Designing a minibinder for aminopyrimidine aminohydrolase

The target is aminopyrimidine aminohydrolase from Cytophagales, possibly a single domain of it: MKFTEELWEAALPIYNQIENHSFNQELKTGILPVEKFKFYIYQDSLYLADFARALATAGTKAGGSQDLLDFLEFAQNAILVERALHISYFKEYEISHDGVKAPGCFAYTNYLLSVSSFESFEVAVAGLLPCFWIYKKVGDYIYANQTKPNAYQNWIDAYAGEEFAASVEKALSICNRIAETASSATRQKMKDAYITASRLEYIFWDSAYKLEQWPV

The starting design is a minibinder of 72 residues: SEREERQRRLSKQAEGVVEELSKMEADGELDRMTDRERAIFRRFAQYGIDNLDDGNENAARLREIVEAYLDR

Co-folded model of the target and the binder:
């Protein structure tokens, strides 16, 4: 069994909670209140900026030029997606914001920056993998099962592109390859990072559904 | 209607994309794009082209930009 299949199995209960979360179910059926969607899009733009930084930081730890190149390309893609997201949906929904991350976004982005800065390349790659893989799986599920007509069809369709699928496959391939030569201790840390990041992804959607504010 | 509302939302979305790509055109950024950048911006532009009614002014402008810069 490939190492990423072990990661998927370990976090499957979390993935099921994400897929079945009210945010994603209501997005799928088109009944998600627009204020929750606007909150999500705003927070997603803040997240993507720091995700790009985490990807670039992880890349500087790569042992070889190809892995460095791939992670720099991933970082560039995240910046370009954030830019496109900003111009497309901020105009459409008249979103104006002050750059303030909600607690869920703050926790997630700071975890990704921390793991990319202070852990090995292997552990950083595993911690960054849910951002590719879980998002792809949820997006595909929603796309395939959406109620039509859907008020959010523009957003649902935007993430169905073959280029994102290719990036996910590349991230999976890198993770599997580096795990083959990793110690059992490093593979356990990789699994722990994948699980933690998967929990934070759940929290990200849960934050948007609750319109989460700082209590203080 | 639901269809008319979706067309209005799509047209507003496309307007935003046109505004940004026109700024990039004026700054010379479209001429300096990498293949990766072209692919990403082409995807967002193409969604409007494929889903807006024929004759929509923003769709027409997106087609011009795609042909001139993003299909290279």
């Amino acid at each position: 069994m490939k190492f990423t299949e072990e990661l998927w199995e370990a976090a499957l209960p979390i993935y099921n909670q994400i897929e079945n979360h009210s945010f994603n179910q209501e997005l799928k059926t088109g009944i998600l209140p627009v204020e929750k969607f606007k909150f999500y899009i705003y927070q997603d733009s803040l997240y993507l900026a720091d995700f790009a930084r985490a990807l670039a930081t992880a890349g500087t730890k790569a042992g070889g030029s190809q892995d460095l190149l791939d992670f720099l390309e991933f970082a560039q893609n995240a910046i370009l997606v954030e830019r496109a997201l900003h111009i497309s949906y901020f105009k459409e929904y008249e979103i104006s914001h002050d750059g303030v991350k909600a607690p869920g976004c703050f926790a997630y982005t700071n975890y990704l920056l921390s793991v990319s800065s202070f852990e090995s390349f292997e552990v950083a790659v595993a911690g960054l993998l849910p951002c590719f893989w879980i998002y792809k799986k949820v997006g595909d599920y929603i796309y395939a099962n959406q109620t039509k007509p859907n008020a959010y069809q523009n957003w649902i369709d935007a993430y169905a592109g073959e280029e994102f699928a290719a990036s996910v496959e590349k991230a999976l391939s890198i993770c599997n390859r580096i795990a083959e030569t990793a110690s059992s201790a490093t593979r356990q840390k990789m699994k722990d990072a994948y699980i933690t990041a998967s929990r934070l992804e759940y929290i990200f959607w849960d934050s948007a559904y609750k319109l989460e504010q700082w209590p203080v | 209607s639901e269809r008319e509302e979706r067309q209005r939302r799509l047209s507003k979305q496309a307007e935003g994309v046109v505004e940004e790509l026109s700024k990039m055109e004026a700054d010379g950024e479209l001429d300096r794009m990498t293949d990766r950048e072209r692919a990403i911006f082409r995807r967002f532009a193409q969604y409007g082209i494929d889903n807006l009614d024929d004759g929509n002014e923003n769709a027409a402008r997106l087609r011009e930009i795609v042909e001139a810069y993003l299909d290279r």

The site covers a largely helical stretch of the target from E73 to E94 and a neighboring segment from N150 to E163, and it mixes hydrophobic, polar and charged side chains. All structures and outcomes here are computed by a prediction model rather than measured, so real binding may differ.

Each variant is made from the best design so far, called the template, and compared with it. The first template is the starting design, which the model cannot place reliably on the target. Edits always name binder residues.

What does E20F/Y47L do, placing a phenylalanine in helix 1 and a leucine in helix 2?

Result: The variant ranks worse, and the template stays. Neither design has a dependable position on the target, so contacts cannot explain the difference or tell the two edits apart.

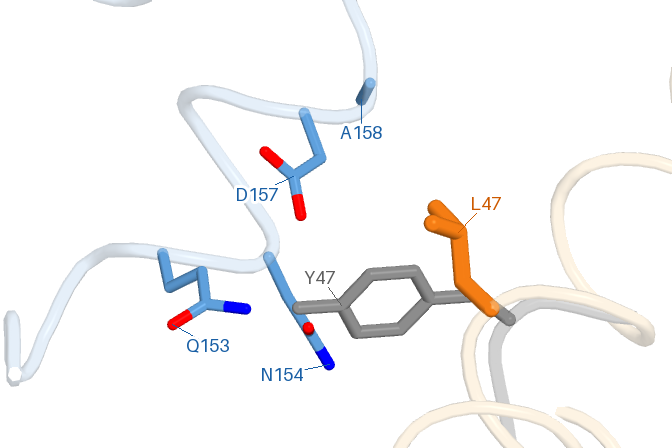
The Y47L edit near target Q153, N154, D157 and A158, with the old side chain in gray, the new one in orange and target residues in blue. In every panel, a dashed line is a polar contact in that particular model; the discussion ignores those that don't recur across predictions.

How does the design respond to R9K/E15M/E19N, which swaps one basic side chain for another and removes two acids from helix 1?

Result: It is predicted to bind worse, and the edits are dropped. Its placement remains uncertain, leaving no interface from which to read a cause.

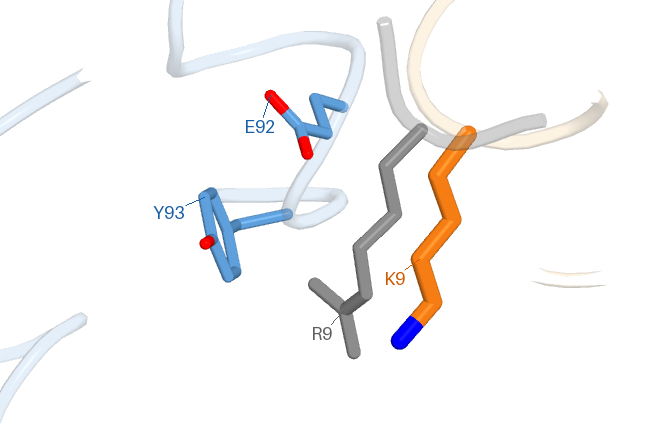
The R9K edit beside target E92 and Y93.

What follows from Q13R/I40M, with a positive charge added to helix 1 and an unbranched, flexible side chain in helix 2?

Result: Predicted affinity is higher, and this variant becomes the template. The binder now takes up a defined position. Its R13 lies against target S88, Y89 and E92 and hydrogen bonds to Y89, while its M40 rests on target L80 and A84. Arginine plausibly suits the polar, acidic surroundings and methionine the hydrophobic patch, but the gain cannot be assigned to either edit alone.

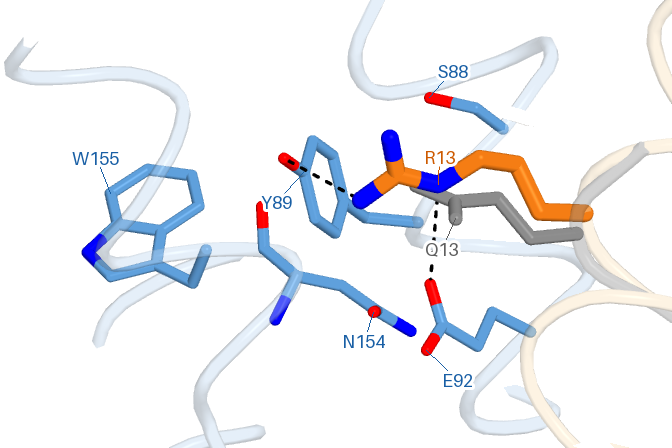
The Q13R edit among target S88, Y89, E92, N154 and W155.

What happens when F41V replaces an aromatic ring in helix 2 with a small branched side chain?

Result: The variant is a poorer predicted binder, so F41 is kept. The ring lies against target I87 in the template, whereas with valine the binder has no reliable placement. Valine may be too short to maintain that hydrophobic contact, and it is also less favorable in a helix.

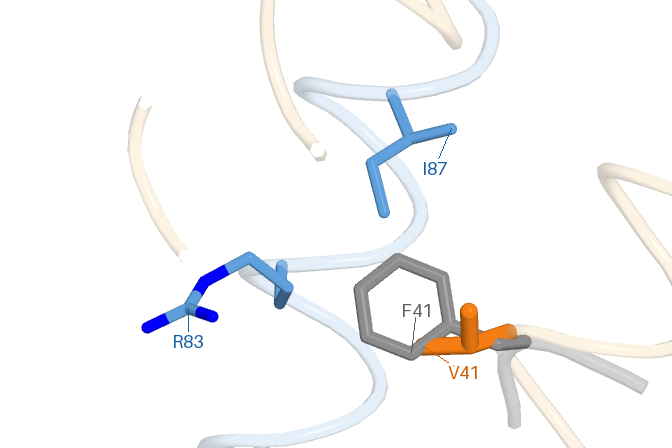
The F41V edit near target R83 and I87.

How does E15V fare, exchanging an acid in helix 1 for a hydrophobic residue?

Result: Predicted affinity is about the same, and the template is unchanged. Valine leans on target K91 just as glutamate does. Elsewhere, binder R9 gains a salt bridge to target E92, while binder K12 loses one to target E94, among other shifts. These changes may offset one another, and the charge at position 15 seems dispensable in this template.

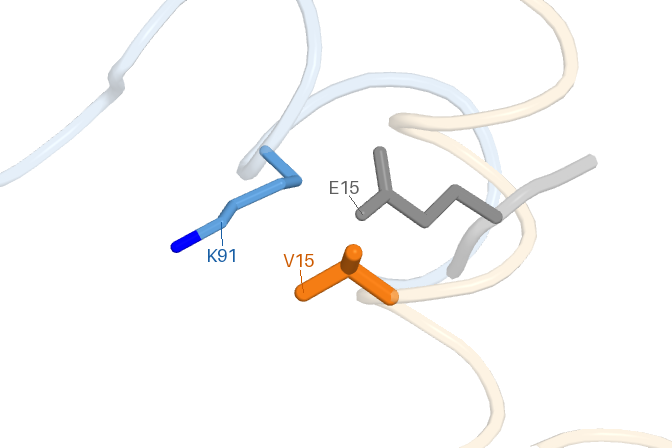
The E15V edit beside target K91.

What comes of F44Q, which puts a polar amide in place of a ring in helix 2?

Result: This variant is predicted to bind better and is the new template. F44 sits against target A84, S88 and Y89, whereas Q44 only grazes target A84, I87 and S88. Binder R9 gains a salt bridge to target E92 and binder F41 meets target R83, although binder R6 and Y47 lose hydrogen bonds. The local contacts do not explain the gain. One possibility is that removing the ring lets the rest of the binder settle more favorably.

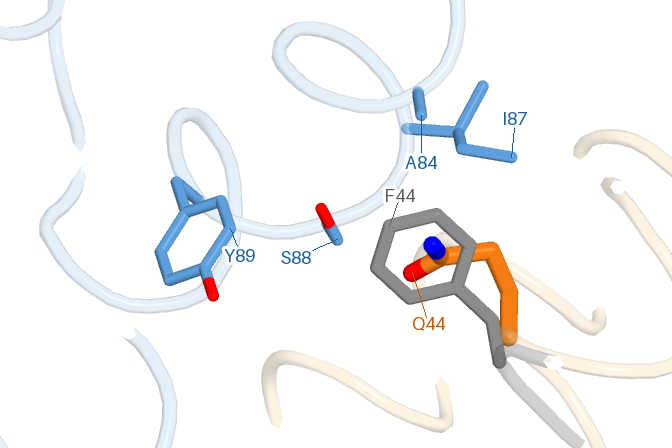
The F44Q edit with target A84, I87, S88 and Y89.

What is the effect of G16Y/F41Q/Q44V, which adds a ring to helix 1 and changes the polarity of two positions in helix 2?

Result: The variant ranks far worse and is set aside. In the template, G16 lightly touches target I87 and K91, F41 covers target R83 and I87, and Q44 makes only glancing contacts. After the edits, the binder cannot be placed with confidence. Crowding by tyrosine and loss of the F41 ring are both plausible causes, but the three edits cannot be separated.

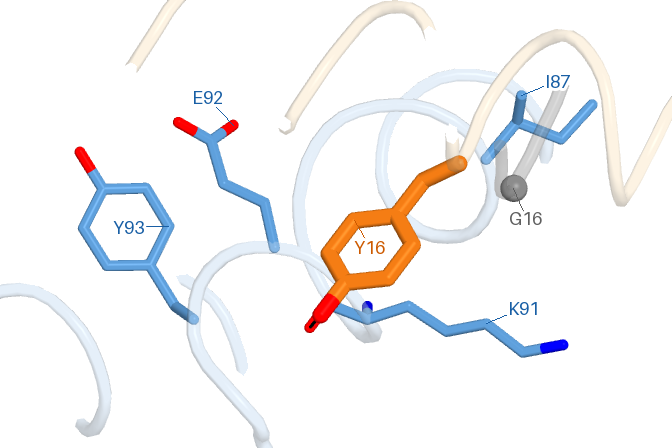
The G16Y edit near target I87, K91, E92 and Y93.

What if R9H/K12H turns two long basic residues of helix 1 into histidines?

Result: Predicted affinity is lower, and the template keeps R9 and K12. These form salt bridges to target E92 and E94, respectively. The histidines touch the same target residues as their predecessors, and H9 hydrogen bonds to target E92, but both salt bridges disappear. Histidine is shorter and mostly uncharged at neutral pH, which probably makes it a weaker partner for this acidic patch despite a few new contacts elsewhere.

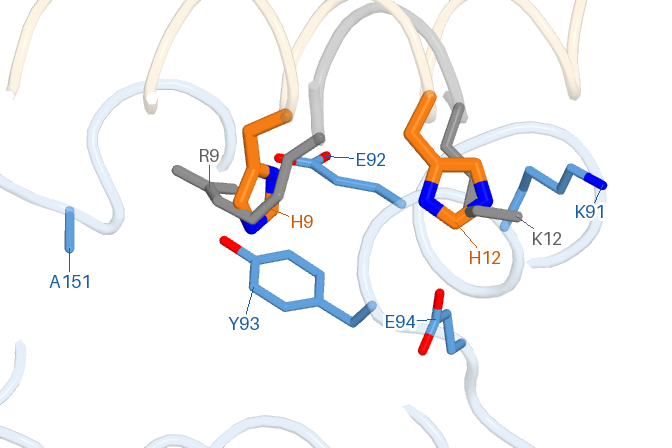
The R9H/K12H edits with target K91, E92, Y93, E94 and A151.

How does G48F affect the design, giving a glycine position in helix 2 a large aromatic side chain?

Result: The variant is predicted to bind far worse, so glycine stays. G48 has no consistent contact with the target, yet with phenylalanine the binder loses its defined position. The added bulk may disturb the binder's own packing or its approach to the target, though the contacts do not settle this.

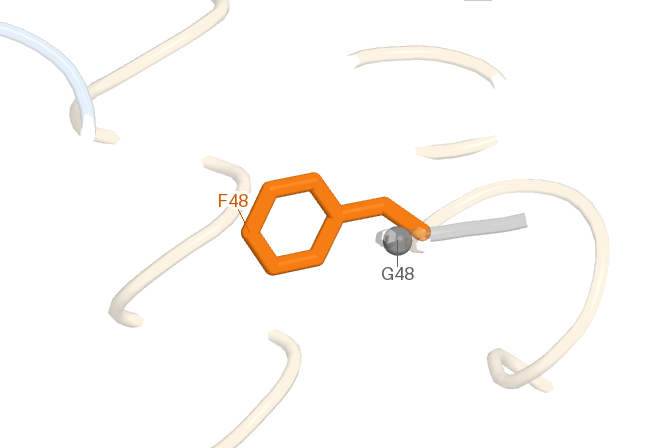
The G48F edit, with no target residue close enough to be drawn.

And G16P, which replaces a flexible residue in helix 1 with a rigid one?

Result: This is a far poorer predicted binder, and it is discarded. The light contact of G16 with target I87 and K91 gives way to an uncertain placement of the whole binder. Proline lacks the backbone hydrogen needed for helical hydrogen bonding, so it probably distorts the helix that carries binder R9, K12 and R13.

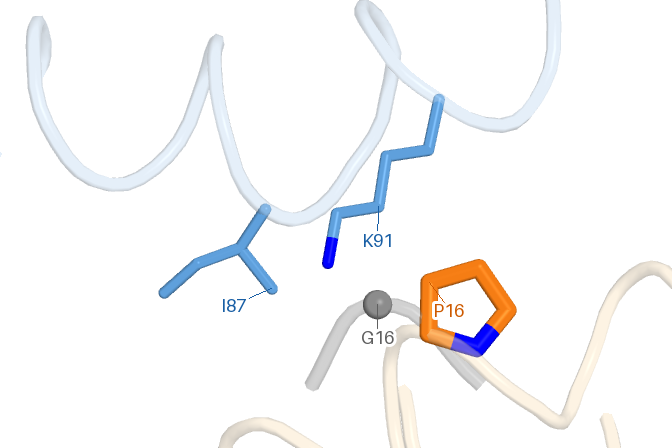
The G16P edit next to target I87 and K91.

Where does E19D/R36S/E37Q lead, shortening an acid in helix 1 and removing two charges from helix 2?

Result: The variant ranks better, and all three edits enter the template. E19 only brushes target K91, but D19 forms a salt bridge with it. R36 has a salt bridge to target E73 and a hydrogen bond to target N77, whereas S36 just skims target N77 and E163. Position 37 trades a salt bridge with target R83 for packing against target L80.

Binder R13 also gains hydrogen bonds to target N154 and the backbone of target A151, while binder R9 and F41 lose some packing. No single edit can take the credit, but together they show that a design can give up salt bridges and still rank better.

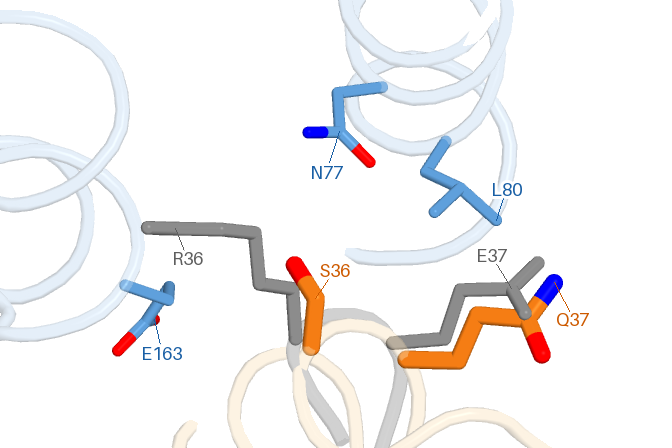
The R36S/E37Q edits near target N77, L80 and E163, with the old binder laid onto the new pose.

What does E29K/Y47N bring, reversing a charge in the binder's loop and placing a smaller polar residue in helix 2?

Result: Predicted affinity is lower, and neither edit is kept. E29 forms a salt bridge with target R83, while K29 finds no lasting partner. Y47 lies along target Q153 and N154, and N47 keeps only the N154 contact while adding a hydrogen bond to target D157. Binder M24 and A39 also lose contact with target R83 and E163, respectively. Charge repulsion from R83 and loss of the tyrosine ring could each contribute.

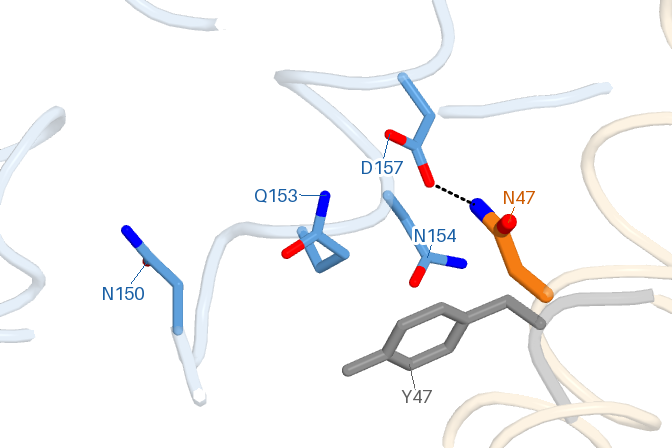
The Y47N edit with target N150, Q153, N154 and D157.

What happens when E29I alone makes that loop position hydrophobic?

Result: The variant ranks far worse, and the template holds. The salt bridge to target R83 is gone, and isoleucine makes no stable contact in its place. Farther away, binder K12 stops packing against target E94, and binder R13 loses its hydrogen bonds to target A151 and N154. This suggests that a loop edit can alter how the whole binder sits.

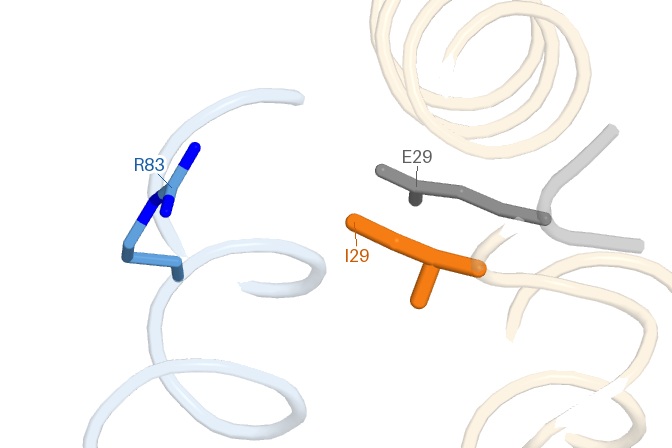
The E29I edit beside target R83.

How does G48F fare in helix 2 now that the template carries E19D/R36S/E37Q?

Result: It is predicted to bind worse, though by less than before, and is again left out. Where glycine makes no regular contact, F48 now reaches target S88. Binder V17 also packs against that serine and binder Q44 hydrogen bonds to the backbone of target N154, while binder K12 loses its packing with target E94. These contacts do not clearly explain the decline, a reminder that added contact need not mean a better fit.

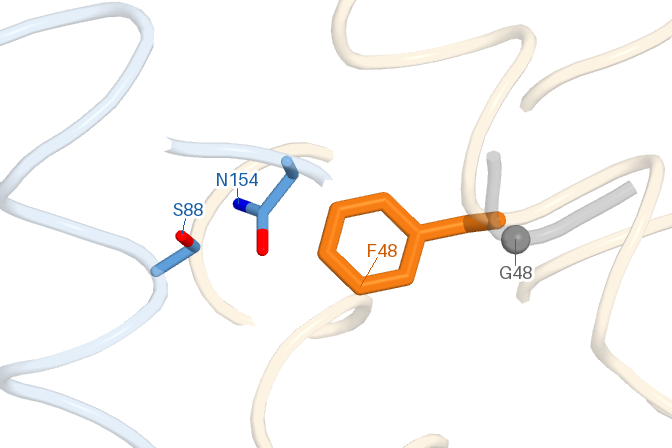
The G48F edit near target S88 and N154.

What is the effect of V17L, which lengthens a hydrophobic side chain in helix 1 by one carbon?

Result: The variant is a far better predicted binder and becomes the template. V17 scarcely reaches target S88, whereas L17 settles against target A84. Binder R9 regains its packing with target Y93, and binder Q44 gains a hydrogen bond to the backbone of target N154. Leucine probably fills the space over the small alanine more fully, and its stronger preference for helices may help too.

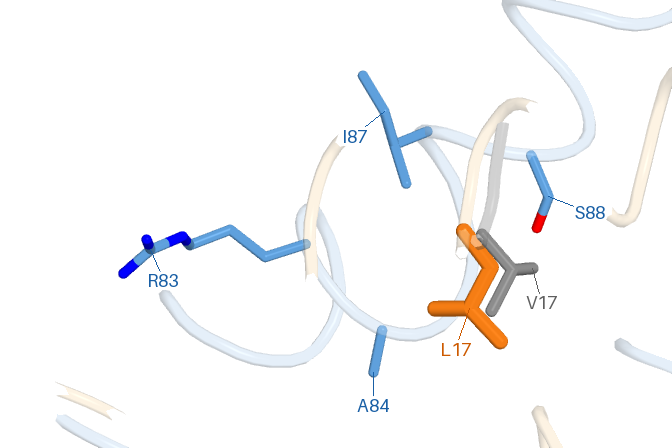
The V17L edit among target R83, A84, I87 and S88.

What if E29G removes the side chain from that position in the binder's loop?

Result: Predicted affinity is lower, so E29 stays. Glycine makes no lasting target contact, and target R83 loses both the salt bridge and its packing with binder M24. A new hydrogen bond from the backbone of binder Q44 to target N154 apparently does not compensate. Lysine, isoleucine and glycine all lose the same salt bridge, which supports the inference that the glutamate matters.

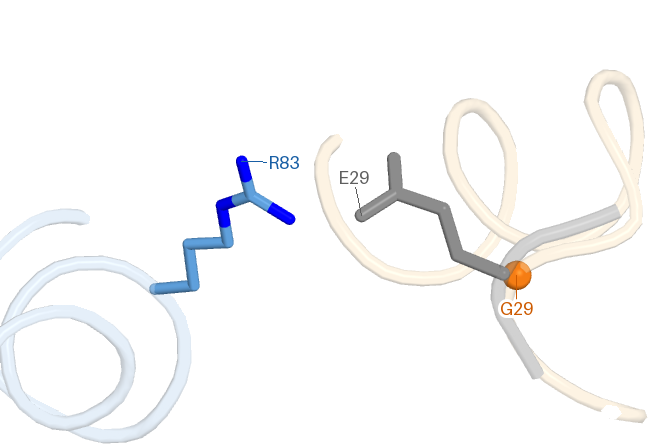
The E29G edit beside target R83.

The best design overall carries Q13R/V17L/E19D/R36S/E37Q/I40M/F44Q, has a confidently modelled interface and is predicted to bind far better than the start: SEREERQRRLSKRAEGLVDELSKMEADGELDRMTDSQRAMFRRQAQYGIDNLDDGNENAARLREIVEAYLDR

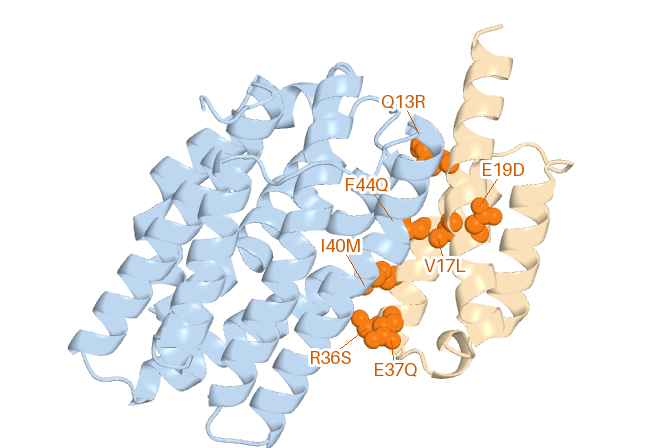
The whole final complex, with the target in pale blue, the binder in pale orange and side chains that differ from the start as orange spheres.

For this target, the predictions favor a hydrophobic center bordered by matching charges. At the center, binder L17, M40 and F41 gather around target A84, with M40 and F41 also covering target L80. Leucine is strongly preferred to valine at position 17, and phenylalanine is preferred to valine at 41, while the support for methionine at 40 is shared with R13. Position 44 does better with glutamine than phenylalanine, and in the final model it touches target A84 and L85 while hydrogen bonding to target N154.

Around that center, the predictions favor long basic side chains at binder positions 9, 12 and 13, facing target E92 and E94, and a glutamate at 29, facing target R83. The final model also pairs binder E20 with target R83, binder E15 and D19 with target K91, and binder R43 with target E163, while binder Y47 rests on target Q153 and N154. Of these additional positions, only 15 is tested alone, and it tolerates valine.

The changes to avoid, by these predictions, are removing the acid at binder position 29, replacing the basic pair at 9 and 12 with histidines, shrinking F41, and putting proline at 16 or phenylalanine at 48, two positions where glycine ranks best among the residues tried.